# Minibinder design review: a VRR-NUC domain interface

The target is a VRR-NUC domain-containing protein from Geodermatophilaceae.

Target sequence: MAEYRMSEAQLQDAILELAELRGWLFFHDYDSRRNNPGWPDLFLLHPRTGEIVIAELKAARGRLSGDQKVWIAAFAVAGITVHVWRPIDLTNGQINRALTPGTAPSRTVVTCYPVERYL

Starting binder sequence: DFVAEKLEEIEEYMEEIKAAESSEETKEDALKVVANLKAIVKKLAASDLSDEMKKKIIKGLMNLLEDLFEKFKDLEKAEKKAQ

Every structure and every effect on binding described here is predicted by computation, not measured.

## The target's R34 loop and F27

The first trial is D67→L, and predicted affinity decreases sharply. On the binder's third helix, D67 lies against target F27 and forms a salt bridge with target R34. Leucine keeps the contact with the ring but cannot pair with arginine. In this background, the extra hydrophobicity apparently does not make up for the lost charge.

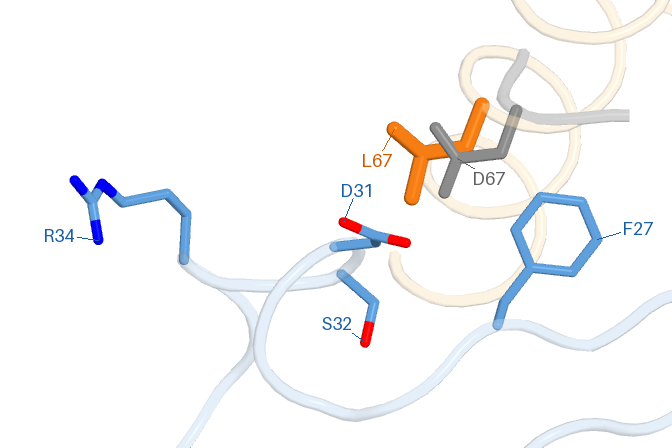
D67→L beside target F27, D31, S32 and R34, with the old side chain in gray, the new one in orange and the target's residues in blue. These views use one predicted model apiece and draw its polar contacts as dashes; the description keeps to bonds found in a majority of the models.

N63→H, one turn earlier on that helix, underperforms the baseline by a wide margin in silico. The asparagine rests against target R34 and hydrogen-bonds to both the R34 backbone and target N35. Histidine only grazes target D29 and S32, and the binder's D67 loses its salt bridge too. The ring is probably a poor match for the hydrogen-bond geometry of this loop.

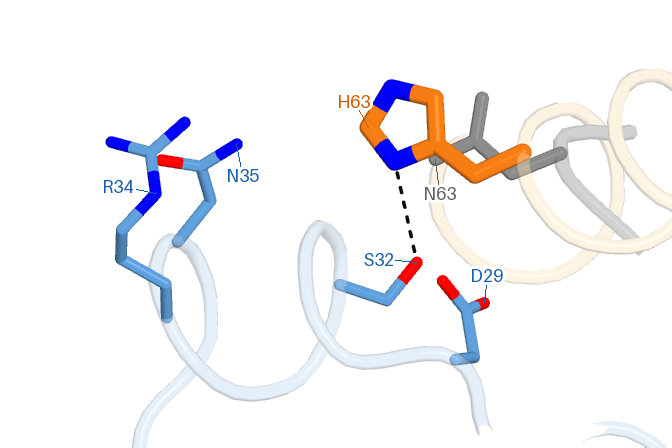
N63→H with target D29, S32, R34 and N35.

With K32→E + S47→D + L64→R + K71→E, the binder is far less likely to bind, by the model. No reliable binding pose emerges. In the baseline, K32 hydrogen-bonds to the backbone of target R48, S47 touches target A78, L64 sits against target F27 and F43, and K71 lies along F27. Burying an arginine among aromatic rings is a plausible cost, though the trial cannot separate it from the other charge changes.

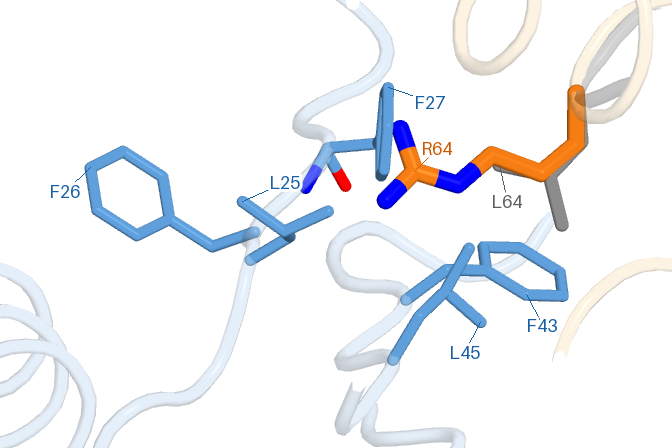
L64→R, laid onto the baseline's pose, near target L25, F27, F43 and L45.

## The binder's second helix and the target's P47–I52 stretch

N36→A leaves predicted affinity essentially unchanged, and the baseline keeps its asparagine. Binder N36 touches target G50 and I52 and hydrogen-bonds to the G50 backbone, whereas alanine retains only I52. Elsewhere, binder L37 reaches target L45 and binder E66 pairs with target R34. Either the hydrogen bond contributes little or these gains offset it.

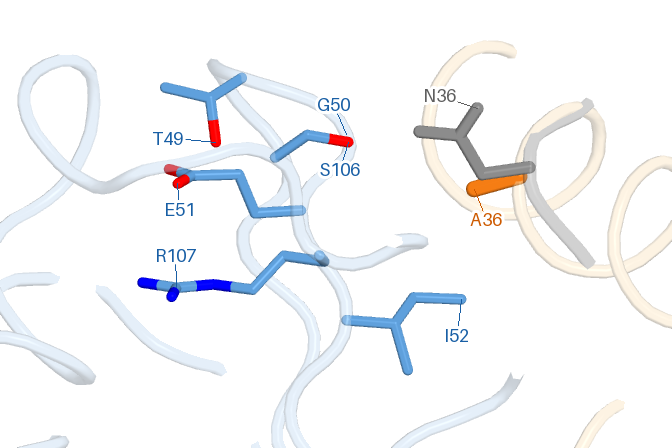
Binder N36→A beside target T49, G50, E51 and I52.

The next trial combines D29→K + N36→R + K43→V + G60→Y, and predicted affinity decreases steeply. The model cannot place this variant with confidence. The mutations reverse a charge beside target P47, put a long cation by target G50 and I52, remove the lysine that bonds to the target's G79 backbone, and add a large ring near target N35 and W39. Any of them could be responsible.

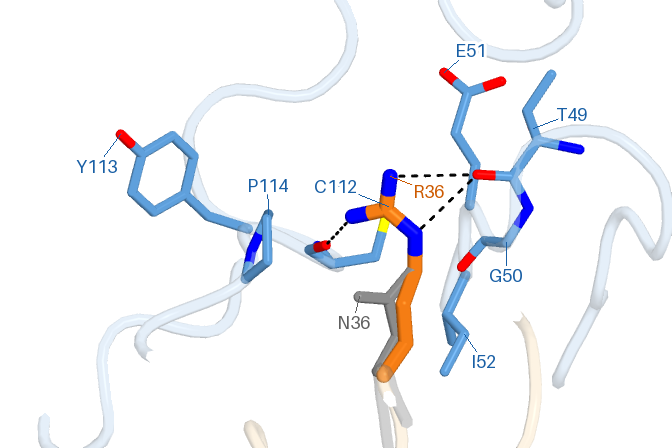
Binder N36→R with target G50, E51, I52 and Y113.

K32→Y + I40→N + L44→G + L64→F also underperforms heavily in silico. The binder shifts on the target. Its I40 and L44 normally cover target I52, A78 and I80, but N40 leaves I52 and hydrogen-bonds to target Y113, while G44 hardly reaches A78. Binder Y32 trades the R48 backbone bond for contact with target Y118, and F64 extends beyond target F27 and F43 to L45 and I52. Stripping hydrophobic side chains from the second helix may loosen the pose, although no mutation is isolated.

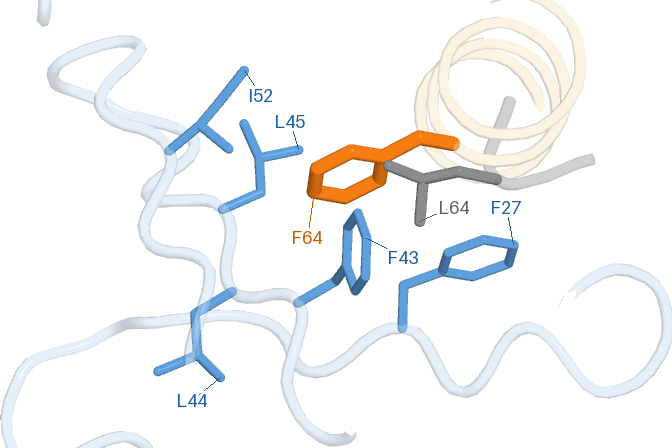
L64→F among target F27, F43, L45 and I52.

D29→N alone makes the binder much less likely to bind, by the model. Both side chains lie against target P47, and asparagine even adds target R48, so the contacts do not explain the result. A negative charge may be useful near that arginine, but no salt bridge is seen.

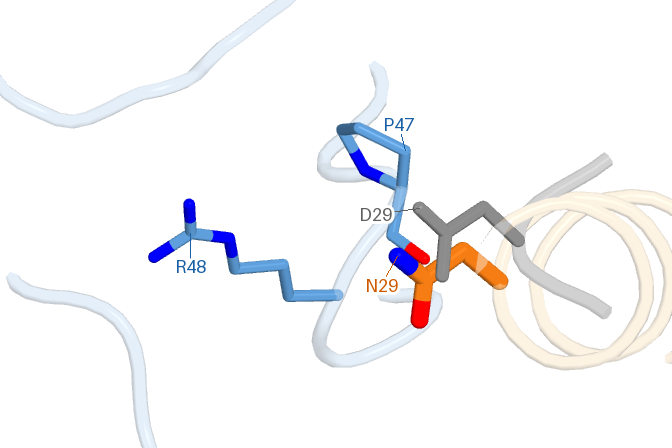
Binder D29→N next to target P47 and R48.

## Around target W39 and W71

With I57→A, predicted affinity increases, and this variant becomes the baseline. On the third helix, I57 contacts target W39, W71, A74 and F75, while alanine keeps only W71. However, binder K56 now reaches target N36, and binder E66 forms a salt bridge with target R34. A smaller side chain may let the helix settle better against the target's loop, even as its own contacts shrink.

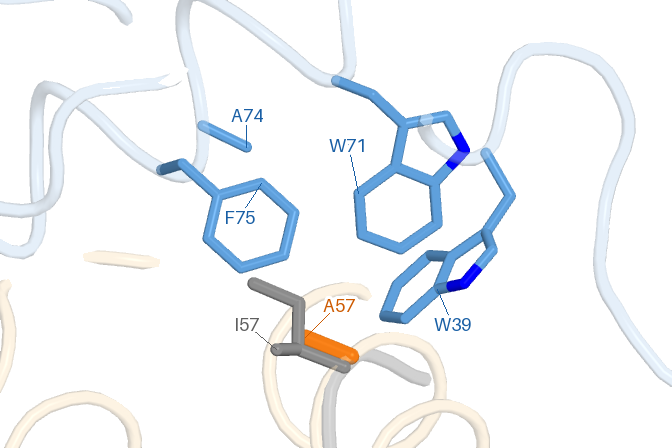
I57→A facing target W39, W71, A74 and F75.

A57→K underperforms the new baseline severely in silico. Where alanine sits against target W71, the lysine variant has no dependable pose at all. A long, charged side chain probably finds neither room nor a polar partner in this aromatic pocket.

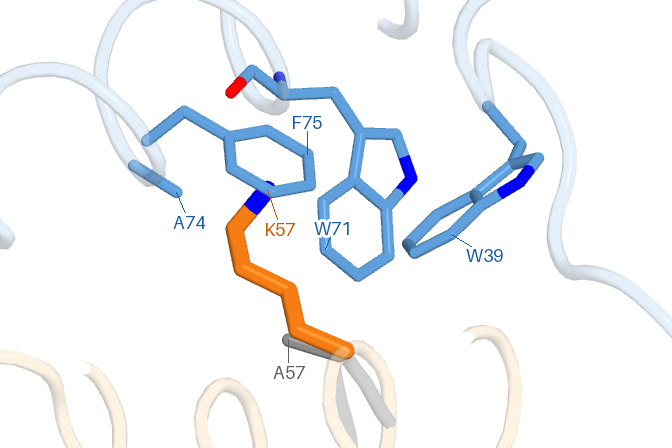
A57→K, laid onto the baseline's pose, with target W39, W71, A74 and F75.

G60→Y brings a large decrease in predicted affinity. Glycine only brushes target N35 and W39, while tyrosine reaches target Y30, S32, R33, W39 and F43. Binder A57 also gains W39, but binder N63 loses its hold on target R34 and N35, and binder K43 loses contact with target G79. The ring seems to fill the gap at the expense of the interactions around it.

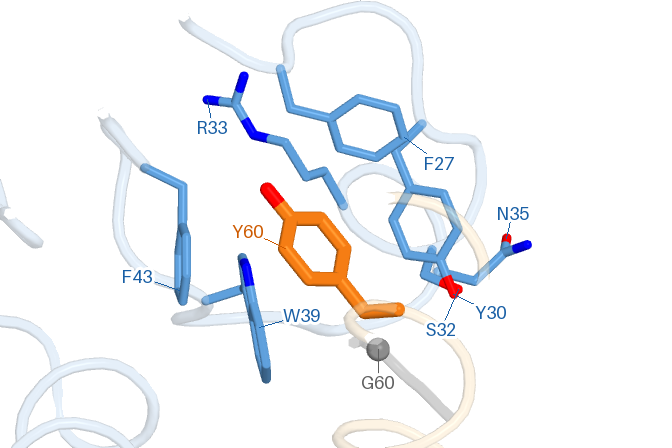
G60→Y among target Y30, S32, R33, N35, W39 and F43.

## The target's L45–G50 turn

By the model, V33→A is far less likely to bind. This second-helix valine covers target L45 and P47, and alanine reaches only L45. Farther away, binder L61 loses target W39, and binder N63 exchanges target R34 and N35 for a hydrogen bond to target S32. Too small a side chain here may leave the whole binder less well seated.

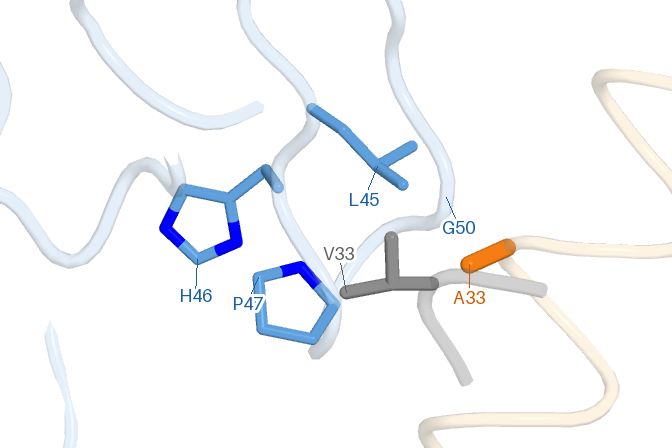
V33→A beside target L45, H46, P47 and G50.

V33→L outperforms the baseline in silico and is carried forward. Leucine keeps target L45 and P47 and extends to H46 and G50. Binder L68 also gains L45, although binder N36 no longer rests against G50. Together, the alanine and leucine results suggest that this site rewards a hydrophobic side chain long enough to cover the turn.

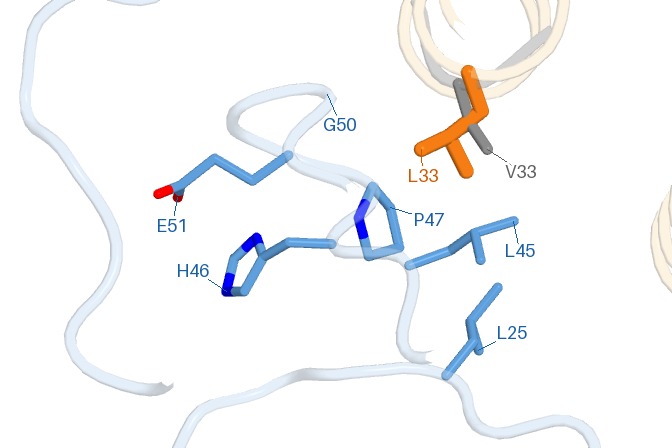
V33→L with target L25, L45, H46, P47 and G50.

## The binder's third helix and the target's A74–I80 patch

For E66→P, predicted affinity decreases. The glutamate's salt bridge with target R34 disappears, and proline makes no lasting contact. Binder K56, L61 and N63 also lose target N36, W39 and N35, respectively, with N63 bonding to target S32. Proline lacks the backbone NH that a helix needs, so distortion may matter as well as the missing charge.

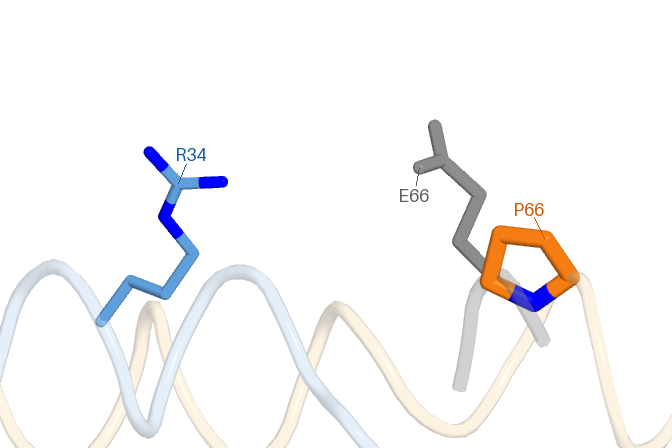
E66→P near target R34.

L37→F + S47→A + M53→Y + A57→L makes binding much less likely, by the model. Binder F37 adds target L45 to its I52 contact, and A47 adds target V77 to A78. Binder Y53 moves off target W71 and A74 to V70, L57 fills the W39, W71, A74 and F75 pocket much as isoleucine did, and L61 loses target F43. Crowding would agree with the earlier preference for alanine at 57, but the blame cannot be assigned to one mutation.

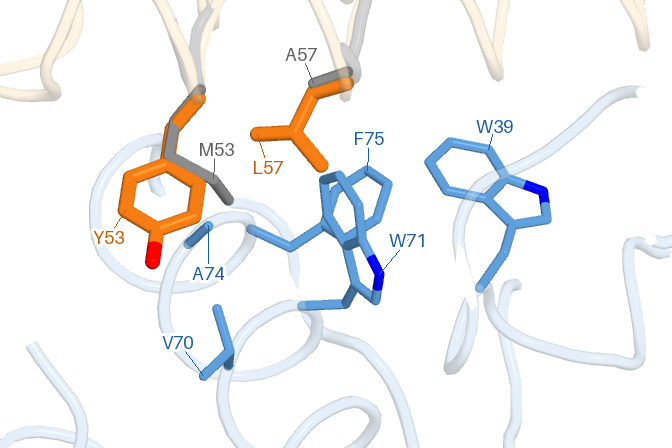
A57→L and M53→Y with target W39, V70, W71, A74 and F75.

M53→E causes a steep decrease in predicted affinity. Methionine lies across target W71 and A74, whereas glutamate makes no stable contact. Binder K43, K56 and N63 also lose their links to target G79, N36 and N35, respectively. This nonpolar surface probably offers a carboxylate nothing in return for shedding its water.

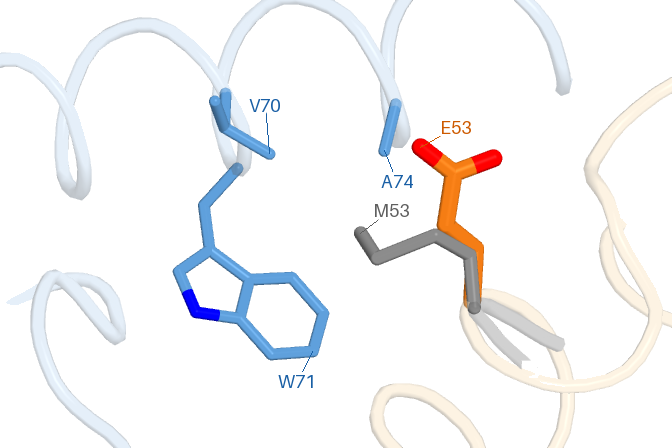
M53→E beside target V70, W71 and A74.

The combination D29→E + L44→F + G60→N + D67→L outperforms the baseline in silico, and all four mutations are carried forward. Binder E29 keeps both the negative charge and the contact with target P47. F44 adds target F75 to the A78 and I80 that leucine covered. N60 fills the space by target N35 and W39 and hydrogen-bonds to target N36, including its backbone. Binder A57 gains W39, while K43 loses its bond to the target's G79 backbone.

L67 gives up aspartate's salt bridge with target R34 and lies against target F27, D31 and S32. That mutation was costly alone in the starting design, so it is either better suited to this background or outweighed by its companions. The new aromatic contact and hydrogen bonds are plausible sources of the gain, but neither is tested separately.

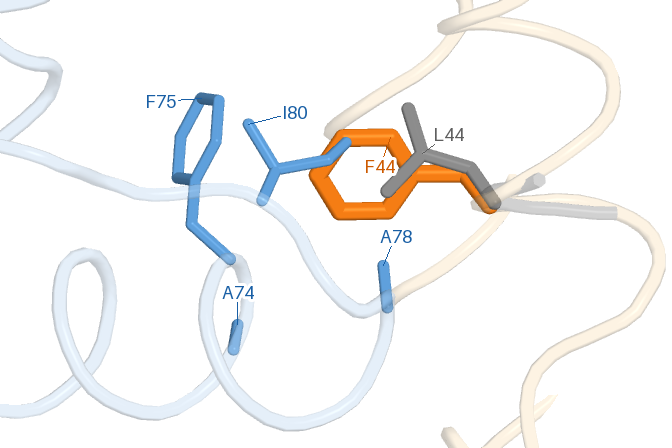
Binder L44→F against target A74, F75, A78 and I80.

L68→H performs about the same as the baseline in silico and is not kept. Leucine touches target F27 and L45, and histidine retains only F27. The L45 contact appears dispensable, perhaps because binder L33 also covers that residue.

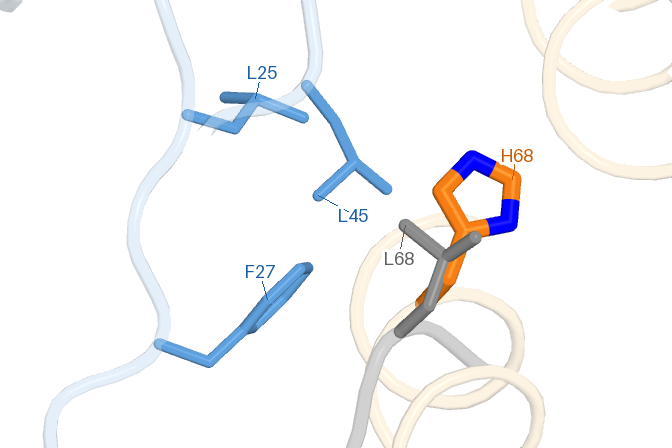
L68→H near target L25, F27 and L45.

With K43→G + M53→R + K56→R + N63→S, predicted affinity decreases greatly. Binder G43 loses target I80 and only skims A78. Both arginines touch target W71, but position 56 loses target N36, and S63 hydrogen-bonds to target D29 in place of N35. Binder F44, S47 and N60 also lose target I80, A78 and N35, respectively, despite new contacts for F44 and N60. The losses span both helices and cannot be traced to a single mutation.

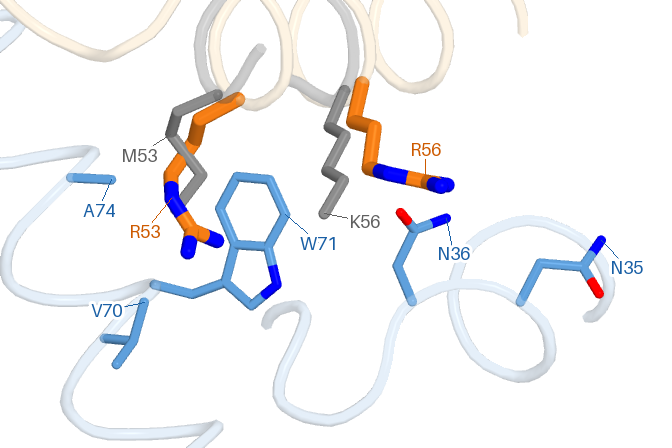
M53→R and K56→R with target N35, N36, V70, W71 and A74.

## The interface as a whole

The best design carries D29→E + V33→L + L44→F + I57→A + G60→N + D67→L. It far outperforms the starting binder in silico, and its interface is predicted with confidence.

Final binder sequence: DFVAEKLEEIEEYMEEIKAAESSEETKEEALKLVANLKAIVKKFAASDLSDEMKKKAIKNLMNLLELLFEKFKDLEKAEKKAQ

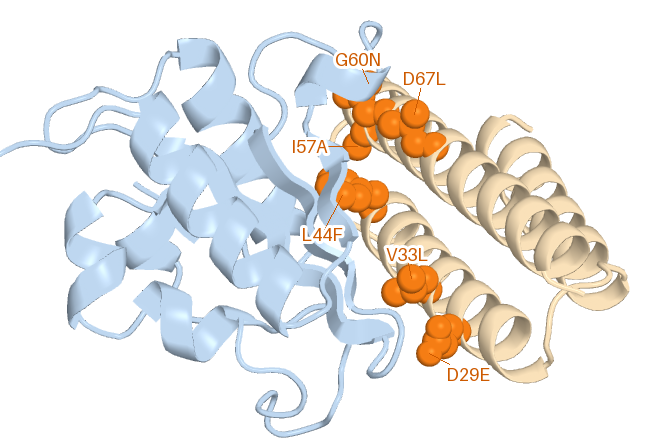
The final complex, with the target in pale blue, the binder in pale orange and the side chains that differ from the start as orange spheres.

The predictions favor a hydrophobic face built from the binder's second and third helices. On the second, leucine at 33 covers target L45, P47 and G50 better than smaller residues do. Binder L37, I40 and F44 continue the strip over target I52, F75, A78 and I80, though their individual contributions are untested. An acidic residue is favored at binder 29, beside target P47.

On the third helix, the model prefers methionine at 53 and a small alanine at 57 against target W71. Binder L61, L64 and L67 cover the aromatic surface formed by target W39, F43 and F27. The target's N35 and N36 suit compact polar partners, supplied by asparagines at binder 60 and 63. Binder 36 tolerates alanine and 68 tolerates histidine, with little predicted change.

The predictions argue against charged residues at binder 53 or 57, tyrosine at 60, histidine at 63 and proline at 66. Removing a salt bridge to target R34 is risky on its own, even though the best design does without the one from position 67. Above all, they favor side chains sized to their sites, since added bulk around target W39 and W71 can make more contacts while lowering predicted affinity.